Side-chain recognition between a minibinder and L-dopachrome isomerase

The site on L-dopachrome isomerase from Opitutae poses a problem of mixed chemistry. Its helices and adjoining loops set leucines among small polar side chains and charges of both signs, so a partner must cover nonpolar surface while compensating polar groups for the water they lose. The partner here is a helical minibinder of 90 residues.

Target sequence: MPLLQVTSNLQLTDSERSNCLLTLSKAIAELLGKKESYVMTSWTSAKMTMGGTEAPCIYLDLQSIRLPEDAPKQLTPELCERVRLTTDIQADRIYINYQDAAPTHWGWNGKTFA

Starting binder sequence: DSYRRARELLEEIARLIRESGLGPEAVLETANQMTAAAYDEMSLDERTRVVATGYKMRKAINAGRREGLSDEQILARMEEVVLRALRALD

A model of the two together, with the target as the first chain:
Amino acid sequence: MPLLQVTSNLQLTDSERSNCLLTLSKAIAELLGKKESYVMTSWTSAKMTMGGTEAPCIYLDLQSIRLPEDAPKQLTPELCERVRLTTDIQADRIYINYQDAAPTHWGWNGKTFA
Amino acid sequence: DSYRRARELLEEIARLIRESGLGPEAVLETANQMTAAAYDEMSLDERTRVVATGYKMRKAINAGRREGLSDEQILARMEEVVLRALRALD
Repeated sequence: MPLLQVTSNLQLTDSERSNCLLTLSKAIAELLGKKESYVMTSWTSAKMTMGGTEAPCIYLDLQSIRLPEDAPKQLTPELCERVRLTTDIQADRIYINYQDAAPTHWGWNGKTFA
Repeated sequence: DSYRRARELLEEIARLIRESGLGPEAVLETANQMTAAAYDEMSLDERTRVVATGYKMRKAINAGRREGLSDEQILARMEEVVLRALRALD
């Protein structure tokens, strides 16, 4: 049930975005101990600035039910390093937001996780 | 060998560069498609290394086009990227 939404101004082809997203999908599944079949990722290209410049940057928004309390601390360095290796965007230009969703507010396959 | 599939794929990509007759952009797109097709066969570390190699090849293409290099010269730089990635797996 993890959803990772990625927003970036980096110019990539469709296949490059796909390969980056698939790498992050596997990282999330492994670090959260969830089956990758439950992980959804998406990429939105946007005009962006950070620190007053348009230099490449990336925003990650990770939402999940039952997100472990220590997951943000554990995932952040791993996700940043994978982004750096696959996009050359440095860690100081990466924001990651984490949200622990209530199971009653997360729907899948016609039902909530309540 | 914890990097067996990544090594095999990078070797296939090196052969593609040398033998396909394709231009730099077509080589890169084919390599990216091969990487996606091998997704389930690779560990996280393997996938990260192969995807990073793909991005480094893209950077070589972009720099080579800005410098006015020929396709042959750009392909040589792309092969160097792949061979360096192979050595890093040892």

Every structure and outcome described here is computed, and none is measured. The binder meets the target through helices 2 and 3. Each design makes one substitution in the incumbent, the best design so far, and is compared with it.

1. T48I: predicted binding deteriorates relative to the starting design. On helix 3, the binder's Thr48 hydrogen-bonds to target Arg82 and rests against both that residue and Leu85. Isoleucine preserves the packing but has no hydroxyl for the bond, which probably accounts for the loss. Binder Leu44 also parts from the arginine. The starting design remains the incumbent.

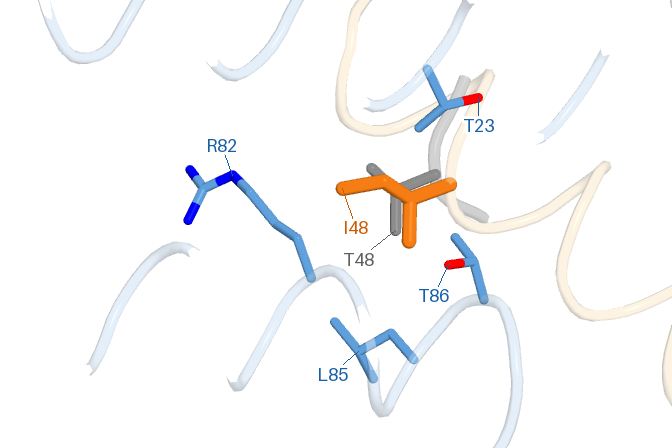
T48I beside target Arg82 and Leu85, with the old side chain gray, the new one orange and target residues blue. In every panel, a dashed line is a polar contact in that particular model; only those that persist from model to model count as bonds in the text.

2. If A36V is made, predicted binding goes up. The binder's Ala36, on helix 2, only grazes target Asn19, whereas valine engages it in a backbone hydrogen bond. A few contacts lapse elsewhere, including the bond from binder Asn32 to target Ser15. Valine's side chain cannot hydrogen-bond, so its bulk may help by changing how the helix sits. A36V is carried forward.

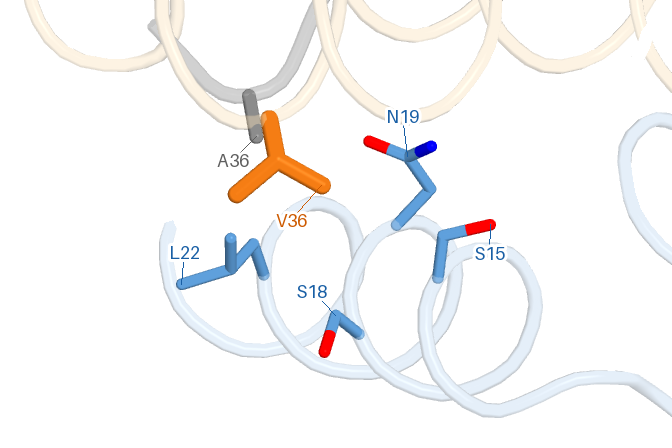
A36V with target Ser15, Ser18, Asn19 and Leu22.

3. With L44F, the modelled complex seems far more loosely bound. Leu44 of binder helix 3 nestles among target Lys26, Ala27, Glu30 and Arg82. Phenylalanine loses the alanine, and although binder Met42 gains a backbone hydrogen bond to the lysine, binder Val36 and Thr48 lose their bonds to the target. The rigid ring appears to fit poorly enough to disturb distant contacts. Leucine stays.

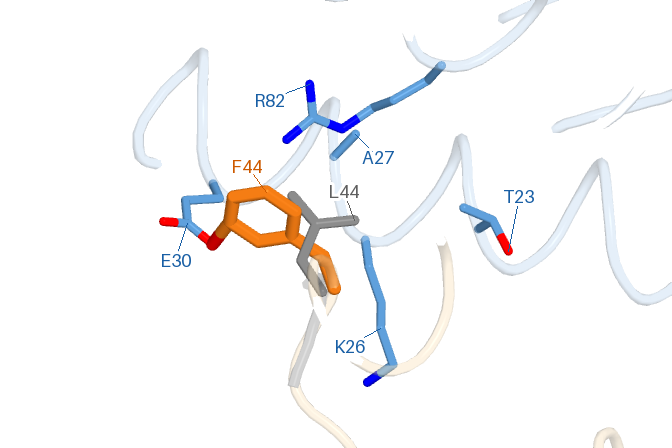
L44F among target Lys26, Ala27, Glu30 and Arg82.

4. T48S: computed binding weakens against the incumbent. Serine retains the hydrogen bond to target Arg82 and lies against it, but gives up threonine's contact with target Leu85. Binder Tyr55 also loses touch with target Thr86. Taken with the isoleucine result, this suggests that the position uses both the hydroxyl and the methyl of threonine, which is kept.

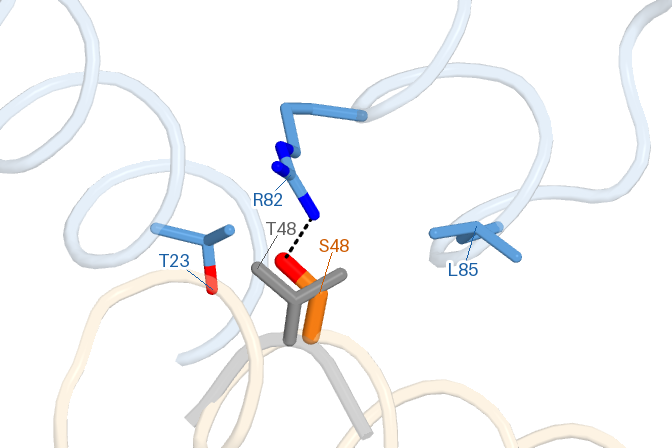
T48S with target Thr23, Arg82 and Leu85.

5. Making K59H lowers the expected affinity. The binder's Lys59, on helix 3, forms a salt bridge with Asp88 in a target loop, while histidine finds no lasting partner. Being shorter and mostly uncharged at neutral pH, it presumably lacks both the reach and the charge for this pairing. Binder Val36 and Ala52 lose contacts too, and the incumbent stands.

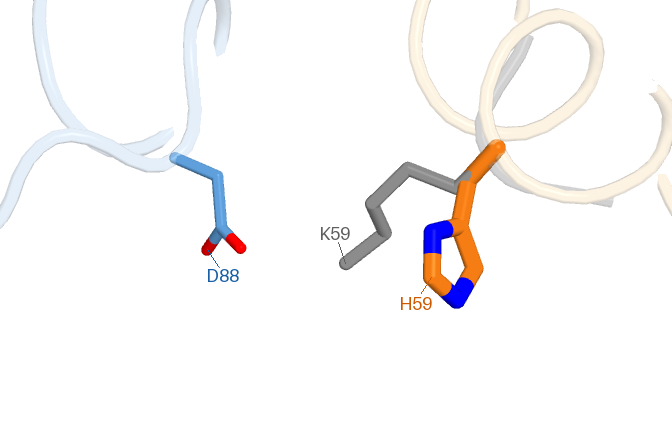
K59H and target Asp88.

6. With E29K, the predicted complex is much more loosely bound. Glu29 on binder helix 2 hydrogen-bonds to target Ser15, which lysine scarcely contacts. Nothing else changes at the interface, so the likely cause is the exchange of a carboxylate, a good acceptor for the serine hydroxyl, for an ammonium group that cannot accept a bond. Glutamate is retained.

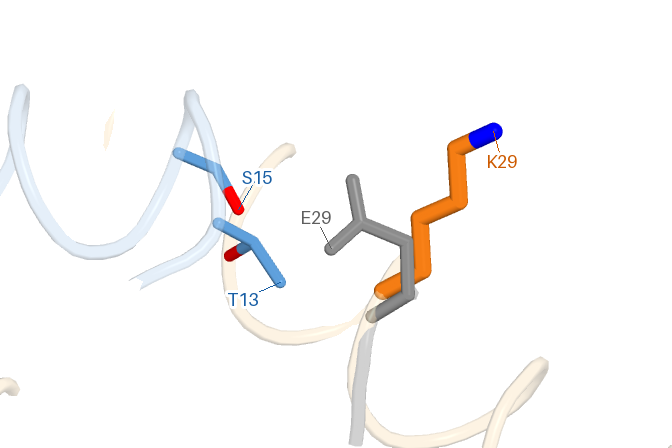
E29K near target Thr13 and Ser15.

7. T48I, now in the presence of binder Val36: predicted binding deteriorates sharply. Isoleucine again touches target Arg82 and Leu85 while forfeiting the hydrogen bond to the arginine. This time binder Ala52 and Tyr55 also come away from target Leu85 and Thr86, respectively, which may explain the heavier penalty. The substitution is dropped.

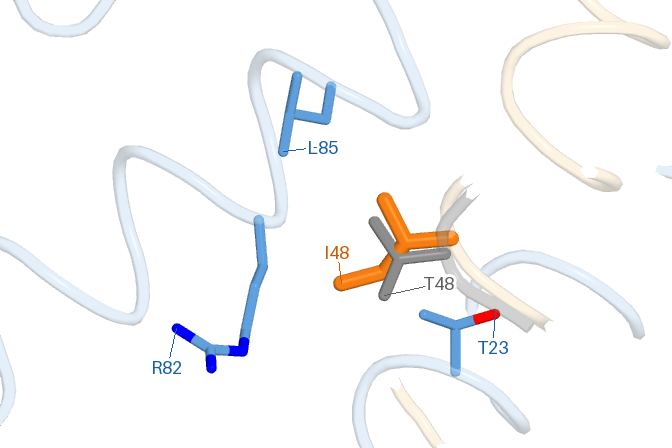
T48I with target Thr23, Arg82 and Leu85.

8. If Y55R is made, computed binding goes down. Tyr55 of binder helix 3 lies across target Thr86, Thr87 and Asp88 and hydrogen-bonds to the backbone of the middle residue. Arginine keeps that bond and both threonine contacts, and trades packing against the aspartate for a salt bridge. The new charge pair apparently cannot compensate for a flat, rigid ring, and tyrosine stays.

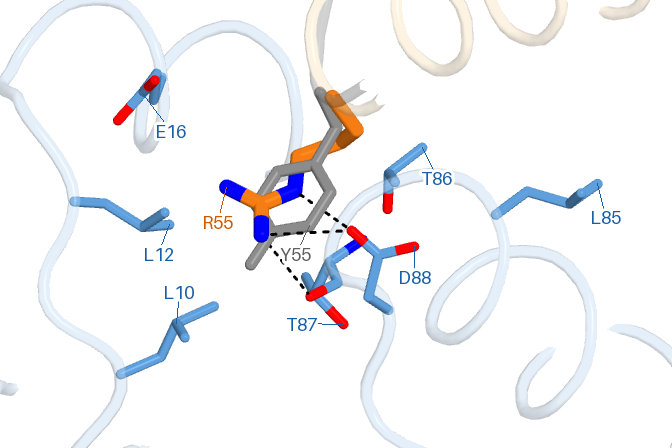
Y55R beside target Thr86, Thr87 and Asp88.

9. With G54L, the modelled complex seems more tightly bound. The binder's Gly54 has no persistent target contact, and leucine merely brushes target Asn19. Binder Asn32, however, gains a hydrogen bond to that asparagine and settles against target Ser15 and Glu16. The benefit may be indirect, since replacing a flexible glycine could steady helix 3 and its neighbour. G54L joins A36V in the incumbent.

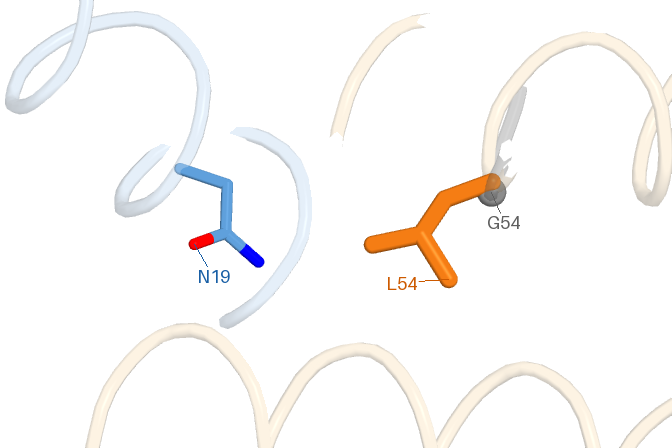
G54L and target Asn19.

10. E29Y: expected binding falls far below the incumbent's. The binder's Glu29 now hydrogen-bonds to both Thr13 and Ser15 of the target. Tyrosine makes neither bond and only skims the serine. Binder Tyr39 and Arg58 gain bonds to the target backbone while Arg47 loses one, an exchange that seemingly cannot offset the missing carboxylate. Glutamate remains.

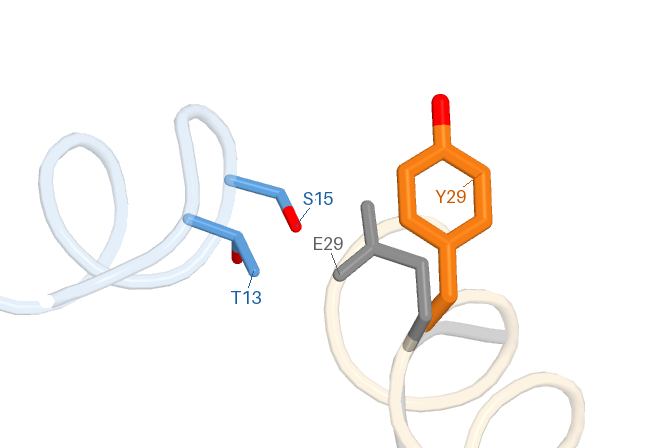
E29Y near target Thr13 and Ser15.

11. If Y39S is made, predicted binding stays about level. Tyr39 on binder helix 2 covers target Leu22, Lys26 and Glu36 and hydrogen-bonds to the glutamate. Serine reaches only the leucine, and binder Arg47 sheds hydrogen bonds as well. The contacts do not explain why so much can go at so little cost. The incumbent is unchanged.

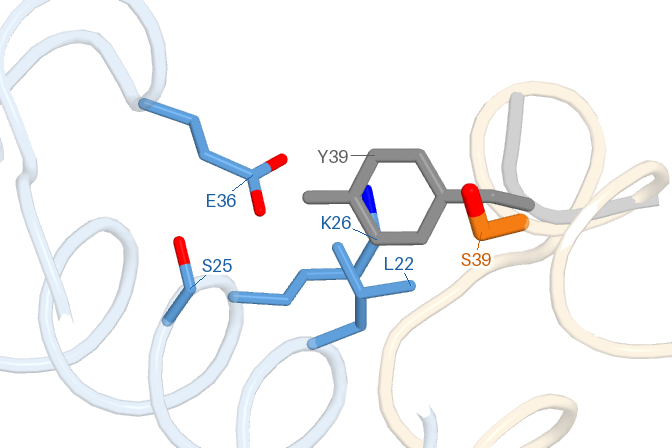
Y39S with target Leu22, Ser25, Lys26 and Glu36.

12. With E29P, the computed complex is far more loosely held. The hydrogen bonds to target Thr13 and Ser15 vanish, leaving a glancing contact with the serine. Proline may also strain helix 2, but lysine and tyrosine fare poorly here too, so loss of the carboxylate is the simplest common explanation. The design is set aside.

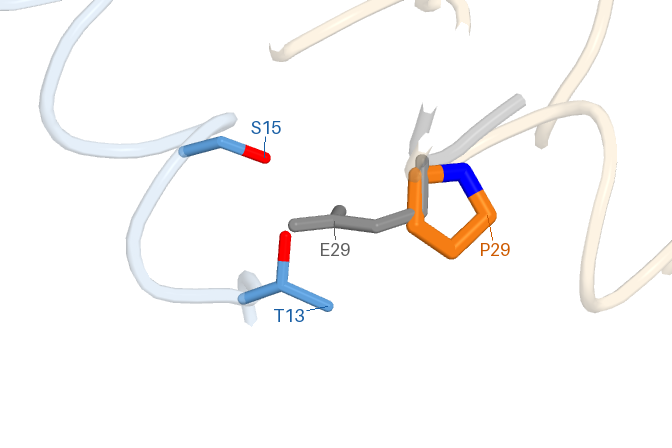
E29P near target Thr13 and Ser15.

13. Y55R, now next to binder Leu54: predicted binding declines. Arginine again touches target Thr86 and Thr87 and bonds to the latter's backbone, but here it loses target Asp88 with no salt bridge in return. A loss both with and without that bridge points to the value of the aromatic ring, which is kept.

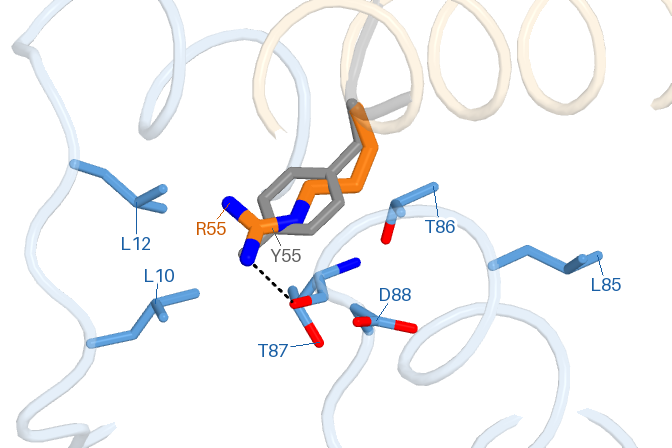
Y55R with target Leu10, Leu12, Thr86, Thr87 and Asp88.

14. Making T35R sends expected binding steeply down. The binder's compact Thr35, on helix 2, sits against target Asn19. With arginine, the binder cannot be placed reliably on the target, so no new contacts can be described. Crowding by the long, charged side chain is plausible but remains conjecture. Threonine stays.

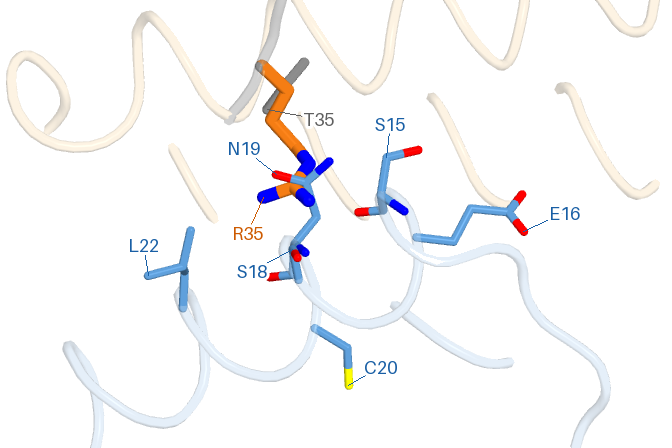
T35R laid onto the earlier design's pose, with target Ser15, Ser18, Asn19 and Leu22.

15. With V36Y, the modelled complex seems about as tightly bound as before. Tyrosine exchanges valine's backbone hydrogen bond to target Asn19 for packing against target Ser18 and Leu22. Among other shifts, binder Tyr55 reaches target Leu12, while binder Glu29 loses its bond to target Thr13. Gains and losses appear to cancel, and the incumbent keeps valine.

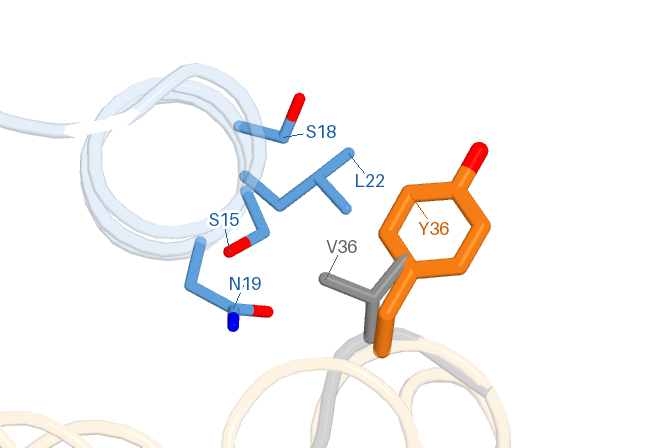
V36Y with target Ser15, Ser18, Asn19 and Leu22.

16. L44Q: computed binding deteriorates greatly. Glutamine still meets target Lys26, Ala27 and Glu30, but no longer Arg82. Binder Arg47 also loses its hydrogen bonds to target Asn19 and sits near the like charge of target Lys26. A polar amide is probably a poor match for the alanine and the hydrocarbon stems of the charged residues around it. Leucine is retained.

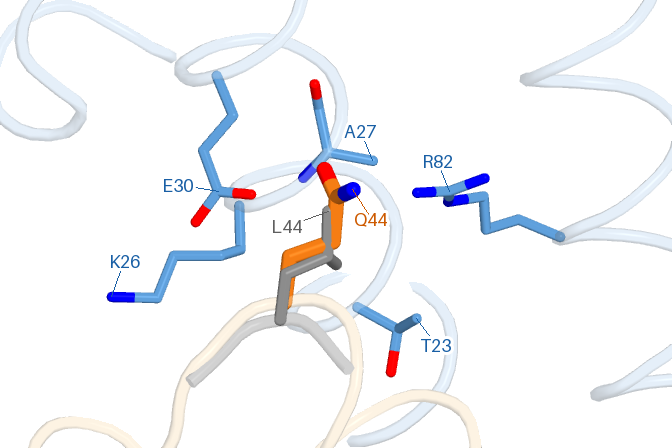
L44Q among target Lys26, Ala27, Glu30 and Arg82.

17. If A88R is made, predicted binding is essentially unchanged. Binder position 88 lies on helix 4, where neither alanine nor arginine maintains contact with the target. The added charge presumably has nothing to act on across the interface, and it is not carried forward.

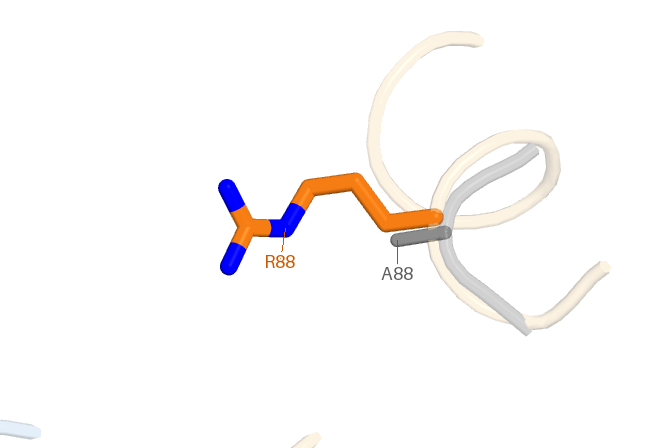
A88R, with no target residue close enough to be drawn.

18. With V36I, the modelled complex seems more tightly bound. In place of valine's backbone hydrogen bond to target Asn19, isoleucine fits against target Ser15, Asn19 and Leu22. Binder Tyr39 gains a bond to the backbone of that leucine and binder Tyr55 reaches target Leu12, although binder Glu29 releases target Thr13. These same shifts accompany V36Y without benefit, so the fit of isoleucine itself may make the difference. V36I is kept.

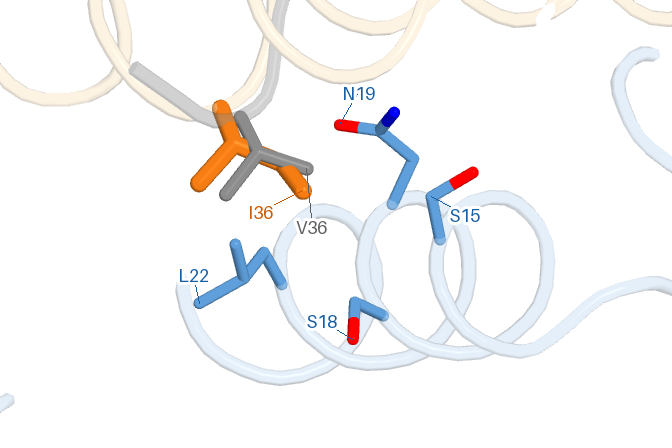
V36I with target Ser15, Ser18, Asn19 and Leu22.

The best design overall is A36I+G54L relative to the start. It is predicted to bind far better than the starting binder, and its interface is modelled with confidence.

Final binder sequence: DSYRRARELLEEIARLIRESGLGPEAVLETANQMTIAAYDEMSLDERTRVVATLYKMRKAINAGRREGLSDEQILARMEEVVLRALRALD

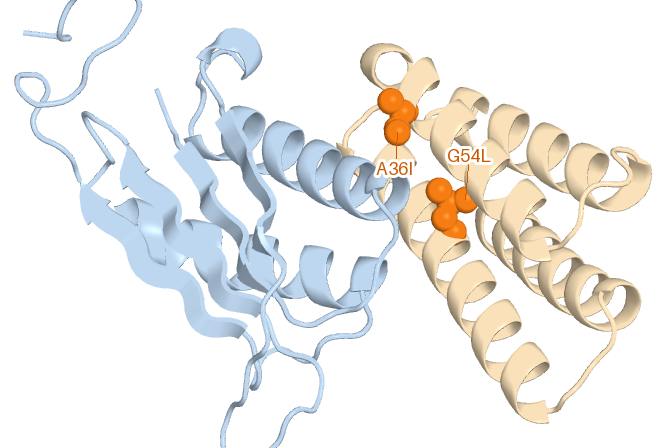
The whole final complex, with the target pale blue, the binder pale orange and the side chains that differ from the start as orange spheres.

On binder helix 2, the predictions favor glutamate at position 29 to bond with target Ser15, a compact threonine at 35 against target Asn19, and a branched aliphatic residue at 36, where isoleucine does best among those tried. On helix 3, they favor leucine at 44 beside target Ala27, threonine at 48 to serve both Arg82 and Leu85 of the target, and leucine over glycine at 54. Tyrosine at 55 covers target Thr86 to Asp88, and lysine at 59 pairs with that aspartate. Binder positions 39 and 88 tolerate serine and arginine, respectively, without gain.

The predictions argue against removing the binder's carboxylate at 29 or its charge at 59, placing arginine at 35 or 55, putting a ring or an amide at 44, and giving up either the hydroxyl or the methyl at 48. In these models, the target prefers closely fitted nonpolar side chains in the middle of the interface, with matched polar partners beside them and at either end.